Antibody Fv variants against endoribonuclease L-PSP from Paracoccaceae

Target, whose residues are written without a prefix: MYHEVIESPEAPLPLGTYTQARKAGNMIFLSGQAPIDPVEGSLAACTPEVQIRQCLKNLAAVARQAGGSLDDVVKVTVFLTDFGDFPIVNRCMAEFFSEPYPARSAVGAVALPAGGAVAIEAIMMLETC

Starting Fv, with heavy (H:) and light (L:) chains each numbered sequentially: VH: EVQLVESGGGLIQPGGSLRLSCAASGLTLSDYDMHWVRQAPGKGLEWVSVLFISGKALYADSVKGRFTISRNNSKNTLYLQMNSLRAEDTAIYYCARDYNVNFDSWGQGTLVTVSS VL: DIQMTQSPSSVSASVGDRVTITCRASQGIYSALAWYQQKPGKAPQLLIYAASKLQSGVPPRFSGSGSGTDFTLTITSLQPEDFASYYCQQVISGPHRTFGGGTKVEIK

All structures and effects on binding were computed rather than measured, and they may be mistaken.

The first variant combined L:Tyr30 to Asp, L:Val91 to Glu and L:Pro95 to Leu. L:Tyr30 had packed against the target's Phe83 and Phe86, L:Val91 had grazed Pro87, and L:Pro95 had rested on Ala94. Predicted affinity decreased sharply, and the starting design remained the baseline. The variant could not be placed reliably on the target. Putting acids beside a nonpolar patch may have been costly, as may removing a proline from CDR-L3, but the effects could not be separated.

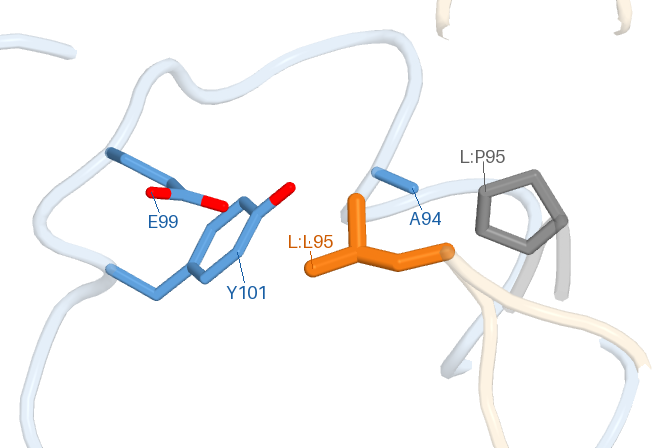
L:Pro95 to Leu near Ala94, Glu99 and Tyr101, with the old side chain gray, the new one orange and target residues blue. Dashes in these pictures mark polar contacts in a single prediction; the text goes by what most predictions agree on, which may be fewer bonds.

The next variant carried H:Ile53 to Gln, H:Leu58 to His and H:Asn100 to Gln. In CDR-H2, H:Ile53 had lain against the target's Arg53 and H:Leu58 had brushed Ala94, while H:Asn100 in CDR-H3 had only just reached Glu49 and Ile88. Together the mutations were predicted to stabilize the complex, and this became the baseline. H:Gln53 kept the packing on Arg53 and hydrogen-bonded to Glu49. H:Gln100 packed on Thr47 and Ile88 and hydrogen-bonded to Thr47 and Glu49, whereas H:His58 stayed marginal. The glutamines plausibly had the reach and polarity for this partly charged surface.

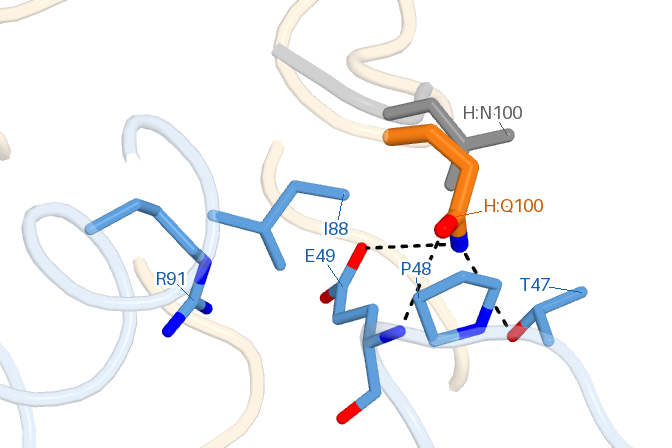
H:Asn100 to Gln, shown with Thr47, Glu49 and Ile88.

H:Asp33 to Asn, H:Gln100 to Ser and L:Val91 to Ala were then tried together. H:Asp33 in CDR-H1 had formed a salt bridge with Arg91 while sitting near the similarly charged Glu49. H:Gln100 had engaged Thr47, Glu49 and Ile88, and L:Val91 had hardly met Pro87. Predicted affinity decreased, so the baseline was kept. All three new residues made only glancing contact, and H:Gln53 lost its bond to Glu49. H:Asp98 picked up a salt bridge with Arg91, but this apparently did not make up for the thinner interface.

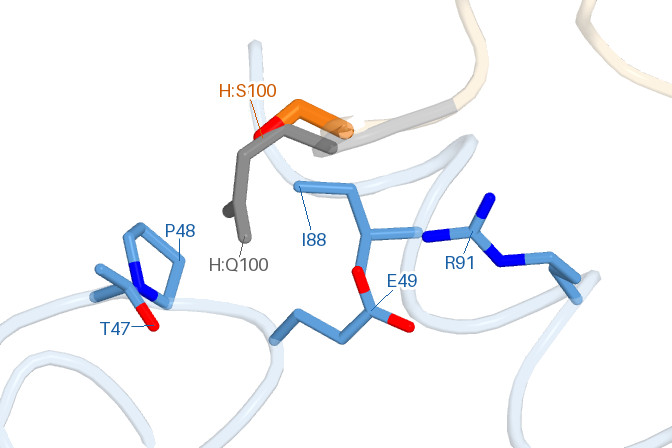
H:Gln100 to Ser, with Thr47, Glu49, Ile88 and Arg91 nearby.

H:Gln100 to Met, on its own, replaced the amide that hydrogen-bonded to Thr47 and Glu49. Predicted affinity was essentially unchanged, and glutamine stayed. Methionine made none of those bonds but packed on Thr47, Pro48 and Ile88. This suggested that a long, uncharged side chain could serve here through either polar or nonpolar contacts.

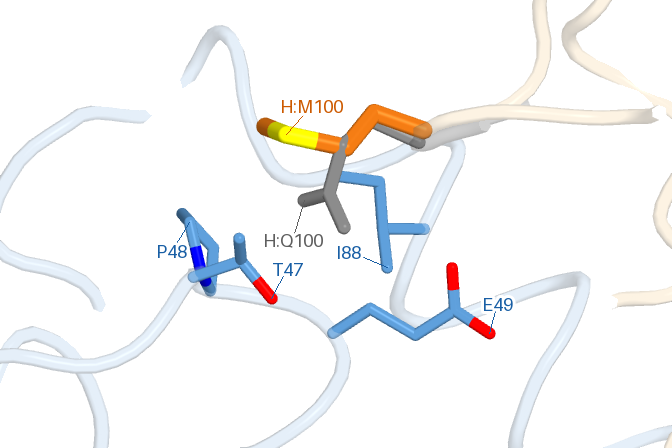
H:Gln100 to Met beside Thr47, Pro48, Glu49 and Ile88.

H:Phe52 to Leu altered a CDR-H2 residue whose ring lay across Arg91, Ala94 and Glu95 on a target helix. The mutation was predicted to destabilize the complex severely and was dropped. No dependable binding geometry emerged. Leucine is also hydrophobic, so the likely loss was the broad, flat face of the ring.

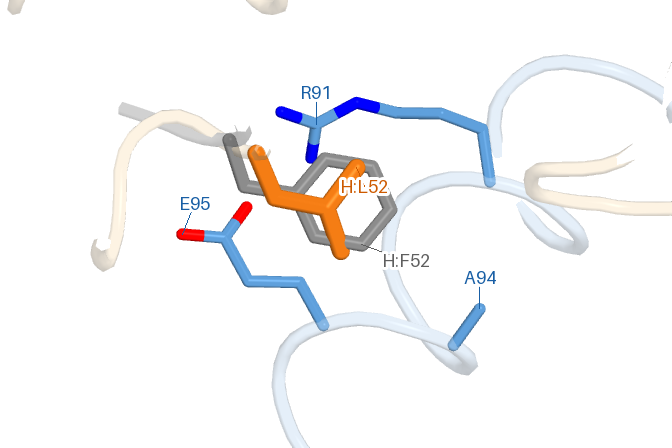
H:Phe52 to Leu, shown with Arg91, Ala94 and Glu95.

H:His58 to Leu restored the starting residue at a position where histidine had only skimmed Ala94. Predicted affinity increased, and the variant became the baseline. Leucine had no consistent contact with the target, so its own contacts did not explain the gain. Elsewhere, H:Asp33 packed on Arg91, though it also came near Glu95, and H:Asp98 formed a salt bridge with Arg91. The effect may have been indirect, and it implied that the earlier gain had come from one or both glutamines.

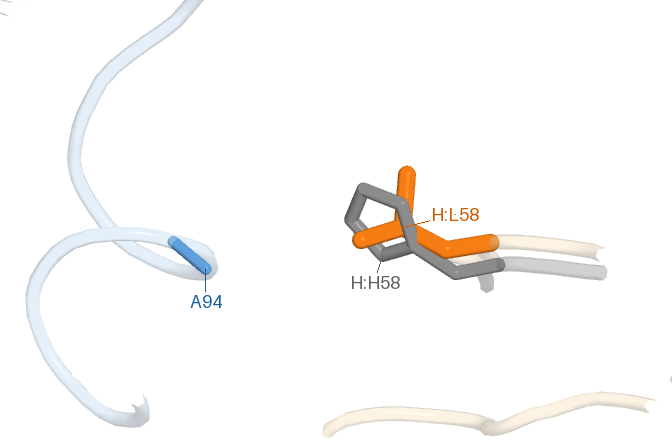
H:His58 to Leu next to Ala94.

Another variant joined H:Asp33 to Glu, H:Lys56 to Phe and L:Ile92 to Tyr. H:Asp33 had paired with Arg91, and H:Lys56 had packed on Glu95 and hydrogen-bonded to the backbone of Ala94 and Phe97. L:Ile92 had sat on Phe86 and Pro87, with its backbone bonded to Asn90. A large decrease in predicted affinity followed, leaving the baseline in place. The pose was too uncertain to read contacts from. Phenylalanine cannot donate lysine's hydrogen bonds, and tyrosine may have crowded Phe86 and Pro87, but no mutation could be singled out.

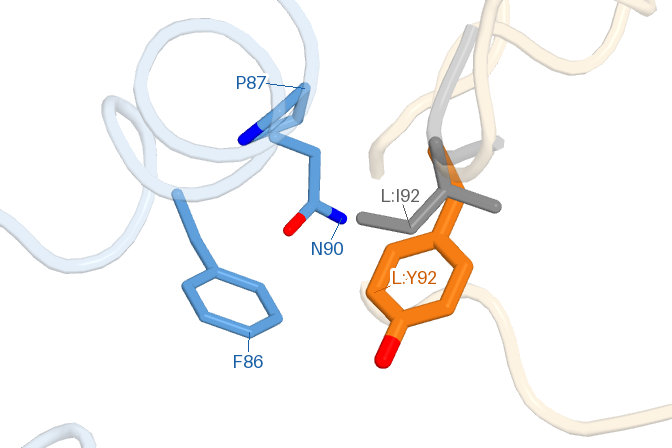
L:Ile92 to Tyr, overlaid on the baseline pose with Phe86, Pro87 and Asn90.

H:Gln53 to Glu put a negative charge on a side chain that had packed on the target's Arg53 and hydrogen-bonded to Glu49. It was predicted to destabilize the complex strongly and was not kept. The glutamate formed a salt bridge with Arg53, as did H:Asp33, but the bond to Glu49 disappeared. So did the H:Asp98 salt bridge with Arg91 and the H:Gln100 bond to Thr47. With Glu49 and Glu95 close by, another acid probably cost more than the new pairing returned.

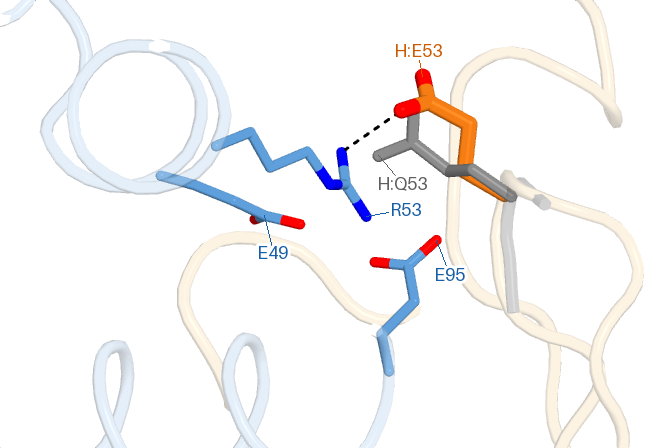
H:Gln53 to Glu among the target's Glu49, Arg53 and Glu95.

H:Asp33 to Thr removed an acid that had packed on Arg91 and formed a salt bridge with it, while lying close to Glu49 and Glu95. Predicted affinity increased, and threonine was carried into a new baseline. It kept the packing on Arg91 without the charge. H:Asp98 now packed on Arg91 as well as pairing with it, and the backbone of H:Gln100 bonded to Glu49. Most likely the mutation relieved repulsion from the glutamates while H:Asp98 supplied the countercharge for Arg91.

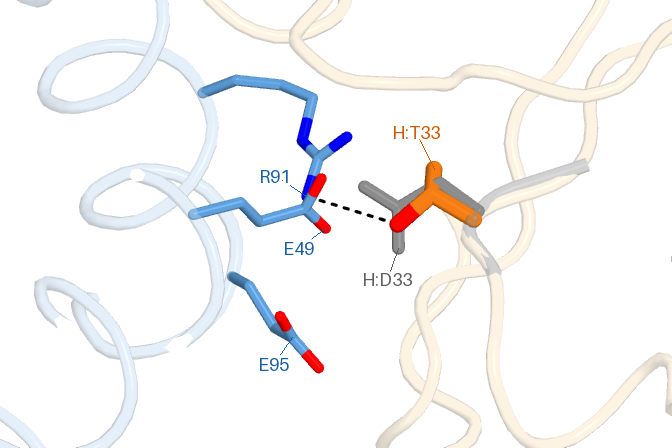
H:Asp33 to Thr, shown with Glu49, Arg91 and Glu95.

H:Phe52 to Leu was tried again on this baseline, where the ring still covered Arg91, Ala94 and Glu95. Predicted affinity decreased, though less steeply than before, and phenylalanine was retained. Leucine packed only on Glu95. H:Lys56 lost its contacts with Glu95 and Phe97, and H:Asp98 its packing on Arg91, despite a new salt bridge between L:Lys53 and Asp82. The smaller side chain seemed unable to span the helix or support its neighbors.

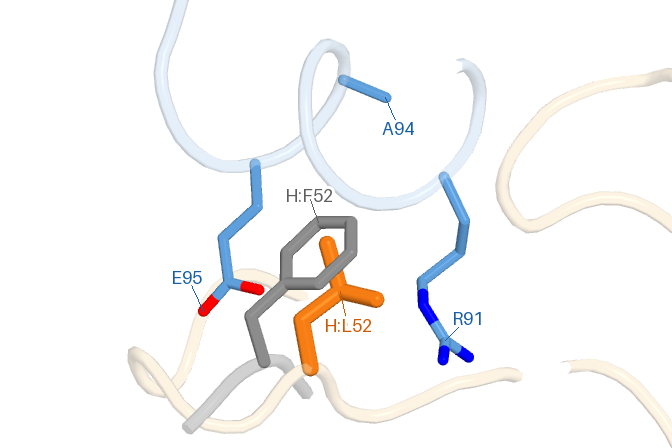
H:Phe52 to Leu against Arg91, Ala94 and Glu95.

H:Asp98 to Tyr changed the CDR-H3 acid that lay near Glu49 and held Arg91 through packing and a salt bridge. The complex was predicted to be greatly destabilized, and the baseline stood. The variant had no well-defined pose. With threonine at H:33, the mutation probably left Arg91 without a countercharge, and the bulky ring may also have fitted poorly.

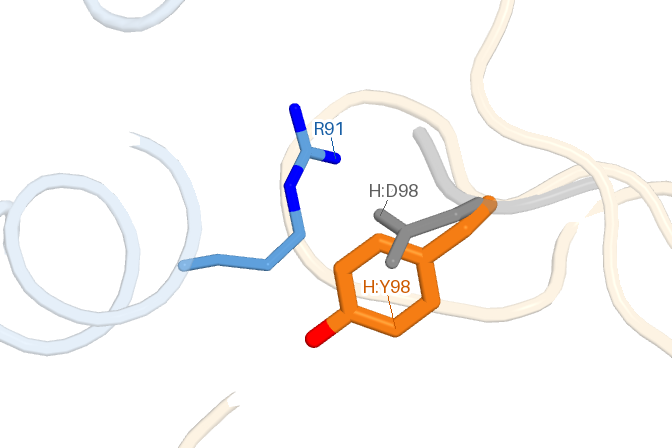
H:Asp98 to Tyr, overlaid on the baseline pose beside Arg91.

H:Gln100 to Arg lengthened and charged a residue that had hydrogen-bonded to Glu49 and packed on Ile88. Predicted affinity decreased, so the mutation was set aside. Arginine packed on Pro48 and Ile88 and formed a salt bridge with Asp85, but gave up the bonds to Glu49. Since methionine had lacked those bonds at no clear cost, the added charge or length was the likelier problem.

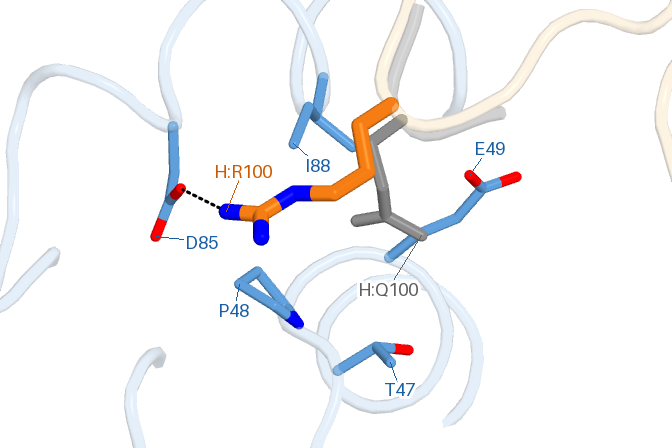
H:Gln100 to Arg, with Pro48, Glu49, Asp85 and Ile88.

H:Leu58 to Phe, H:Tyr99 to His and L:Arg97 to Lys changed residues that had only lightly touched Ala94, Thr47 and Arg91, respectively. The combination was predicted to destabilize the complex and was not adopted. The replacements were just as peripheral, with H:Phe58 near Ala94 and Tyr101, H:His99 near Glu49 and L:Lys97 near Arg91. H:Asp98 lost its packing on Arg91, but otherwise the contacts offered little explanation.

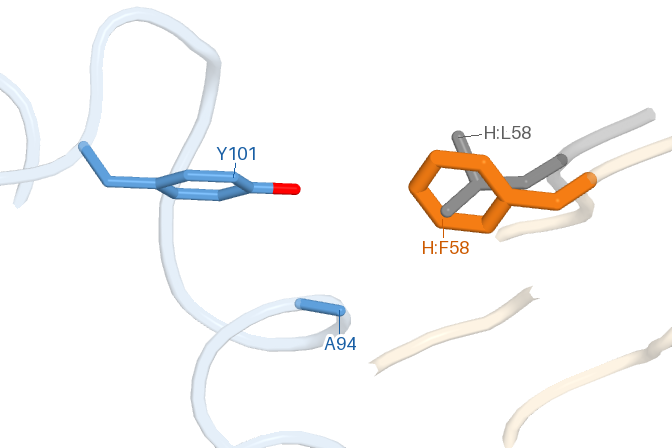
H:Leu58 to Phe near the target's Ala94 and Tyr101.

A further variant combined H:Asp98 to Asn, H:Val101 to Ile and L:Gly94 to Asp. H:Asp98 had paired with Arg91, H:Val101 had nestled against Pro87, Ile88 and Arg91, and L:Gly94 had grazed Asn90 and Arg91. Predicted affinity decreased steeply, and the baseline was unchanged. No credible pose was found. Loss of the charge at H:98 was a plausible cause, although added bulk at H:101 or the loss of a flexible glycine could also have contributed.

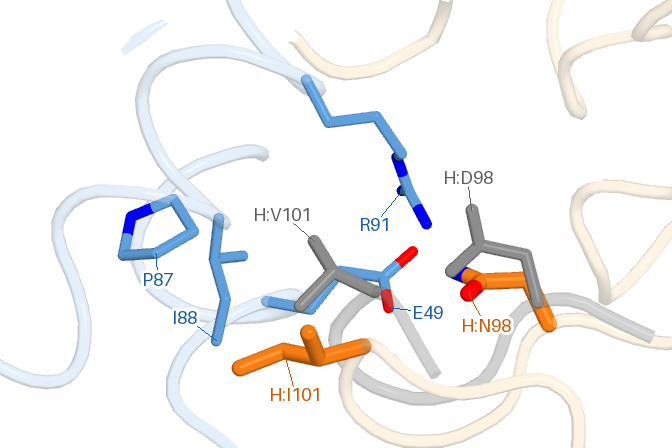
H:Val101 to Ile and H:Asp98 to Asn, overlaid on the baseline pose with Glu49, Pro87, Ile88 and Arg91.

H:Gln53 to Trp, H:Asp98 to Gln and L:Val91 to Tyr were also made together. H:Gln53 had packed on Arg53, with its backbone bonded to Glu95, H:Asp98 had held Arg91, and L:Val91 had brushed Pro87. These mutations were predicted to destabilize the complex heavily and were discarded. The placement of the Fv was again unreliable. Arg91 had lost its acidic partner once more, but the large new rings could equally have caused crowding.

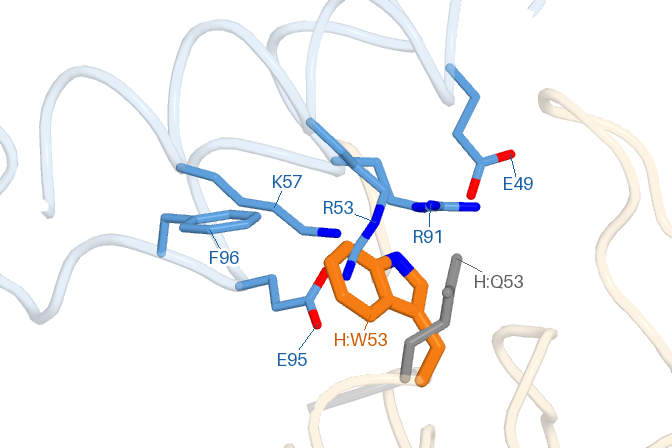
H:Gln53 to Trp, overlaid on the baseline pose with Glu49, Arg53, Arg91 and Glu95.

The best design carried H:Asp33 to Thr, H:Ile53 to Gln and H:Asn100 to Gln, with the light chain unchanged. Its interface was modelled with confidence, and its predicted affinity was far higher than at the start.

Final sequence: VH: EVQLVESGGGLIQPGGSLRLSCAASGLTLSDYTMHWVRQAPGKGLEWVSVLFQSGKALYADSVKGRFTISRNNSKNTLYLQMNSLRAEDTAIYYCARDYQVNFDSWGQGTLVTVSS VL: DIQMTQSPSSVSASVGDRVTITCRASQGIYSALAWYQQKPGKAPQLLIYAASKLQSGVPPRFSGSGSGTDFTLTITSLQPEDFASYYCQQVISGPHRTFGGGTKVEIK

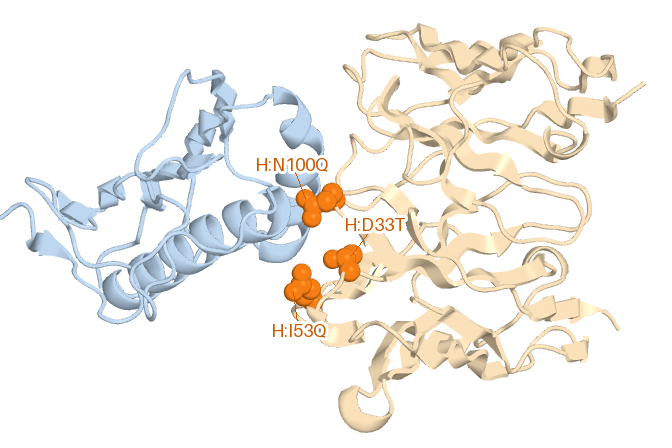
The whole final complex, with the target pale blue, the binder pale orange and side chains that differ from the start as orange spheres.

Overall, the predictions favored an interface built around the target's Arg91, with an aspartate at H:98 to pair with it, a neutral threonine at H:33 and an aromatic ring at H:52 spanning Arg91, Ala94 and Glu95. They favored uncharged side chains toward Glu49: glutamine at H:53, and glutamine or methionine at H:100, reaching Ile88. Leucine was preferred to histidine at H:58 despite minimal contact.

The best model also kept H:Ser54 and H:Lys56 hydrogen-bonding around Glu95, H:Val101, L:Tyr30, L:Ala32 and L:Ile92 covering the nonpolar stretch from Phe86 to Ile88, and L:Pro95 on Ala94, though none of these was tested alone. The predictions argued against shrinking H:Phe52, replacing H:Asp98, placing acids at H:33 or H:53 near the target's glutamates, and putting arginine at H:100. On this mixed-charge surface, a new salt bridge was not enough by itself to raise predicted affinity.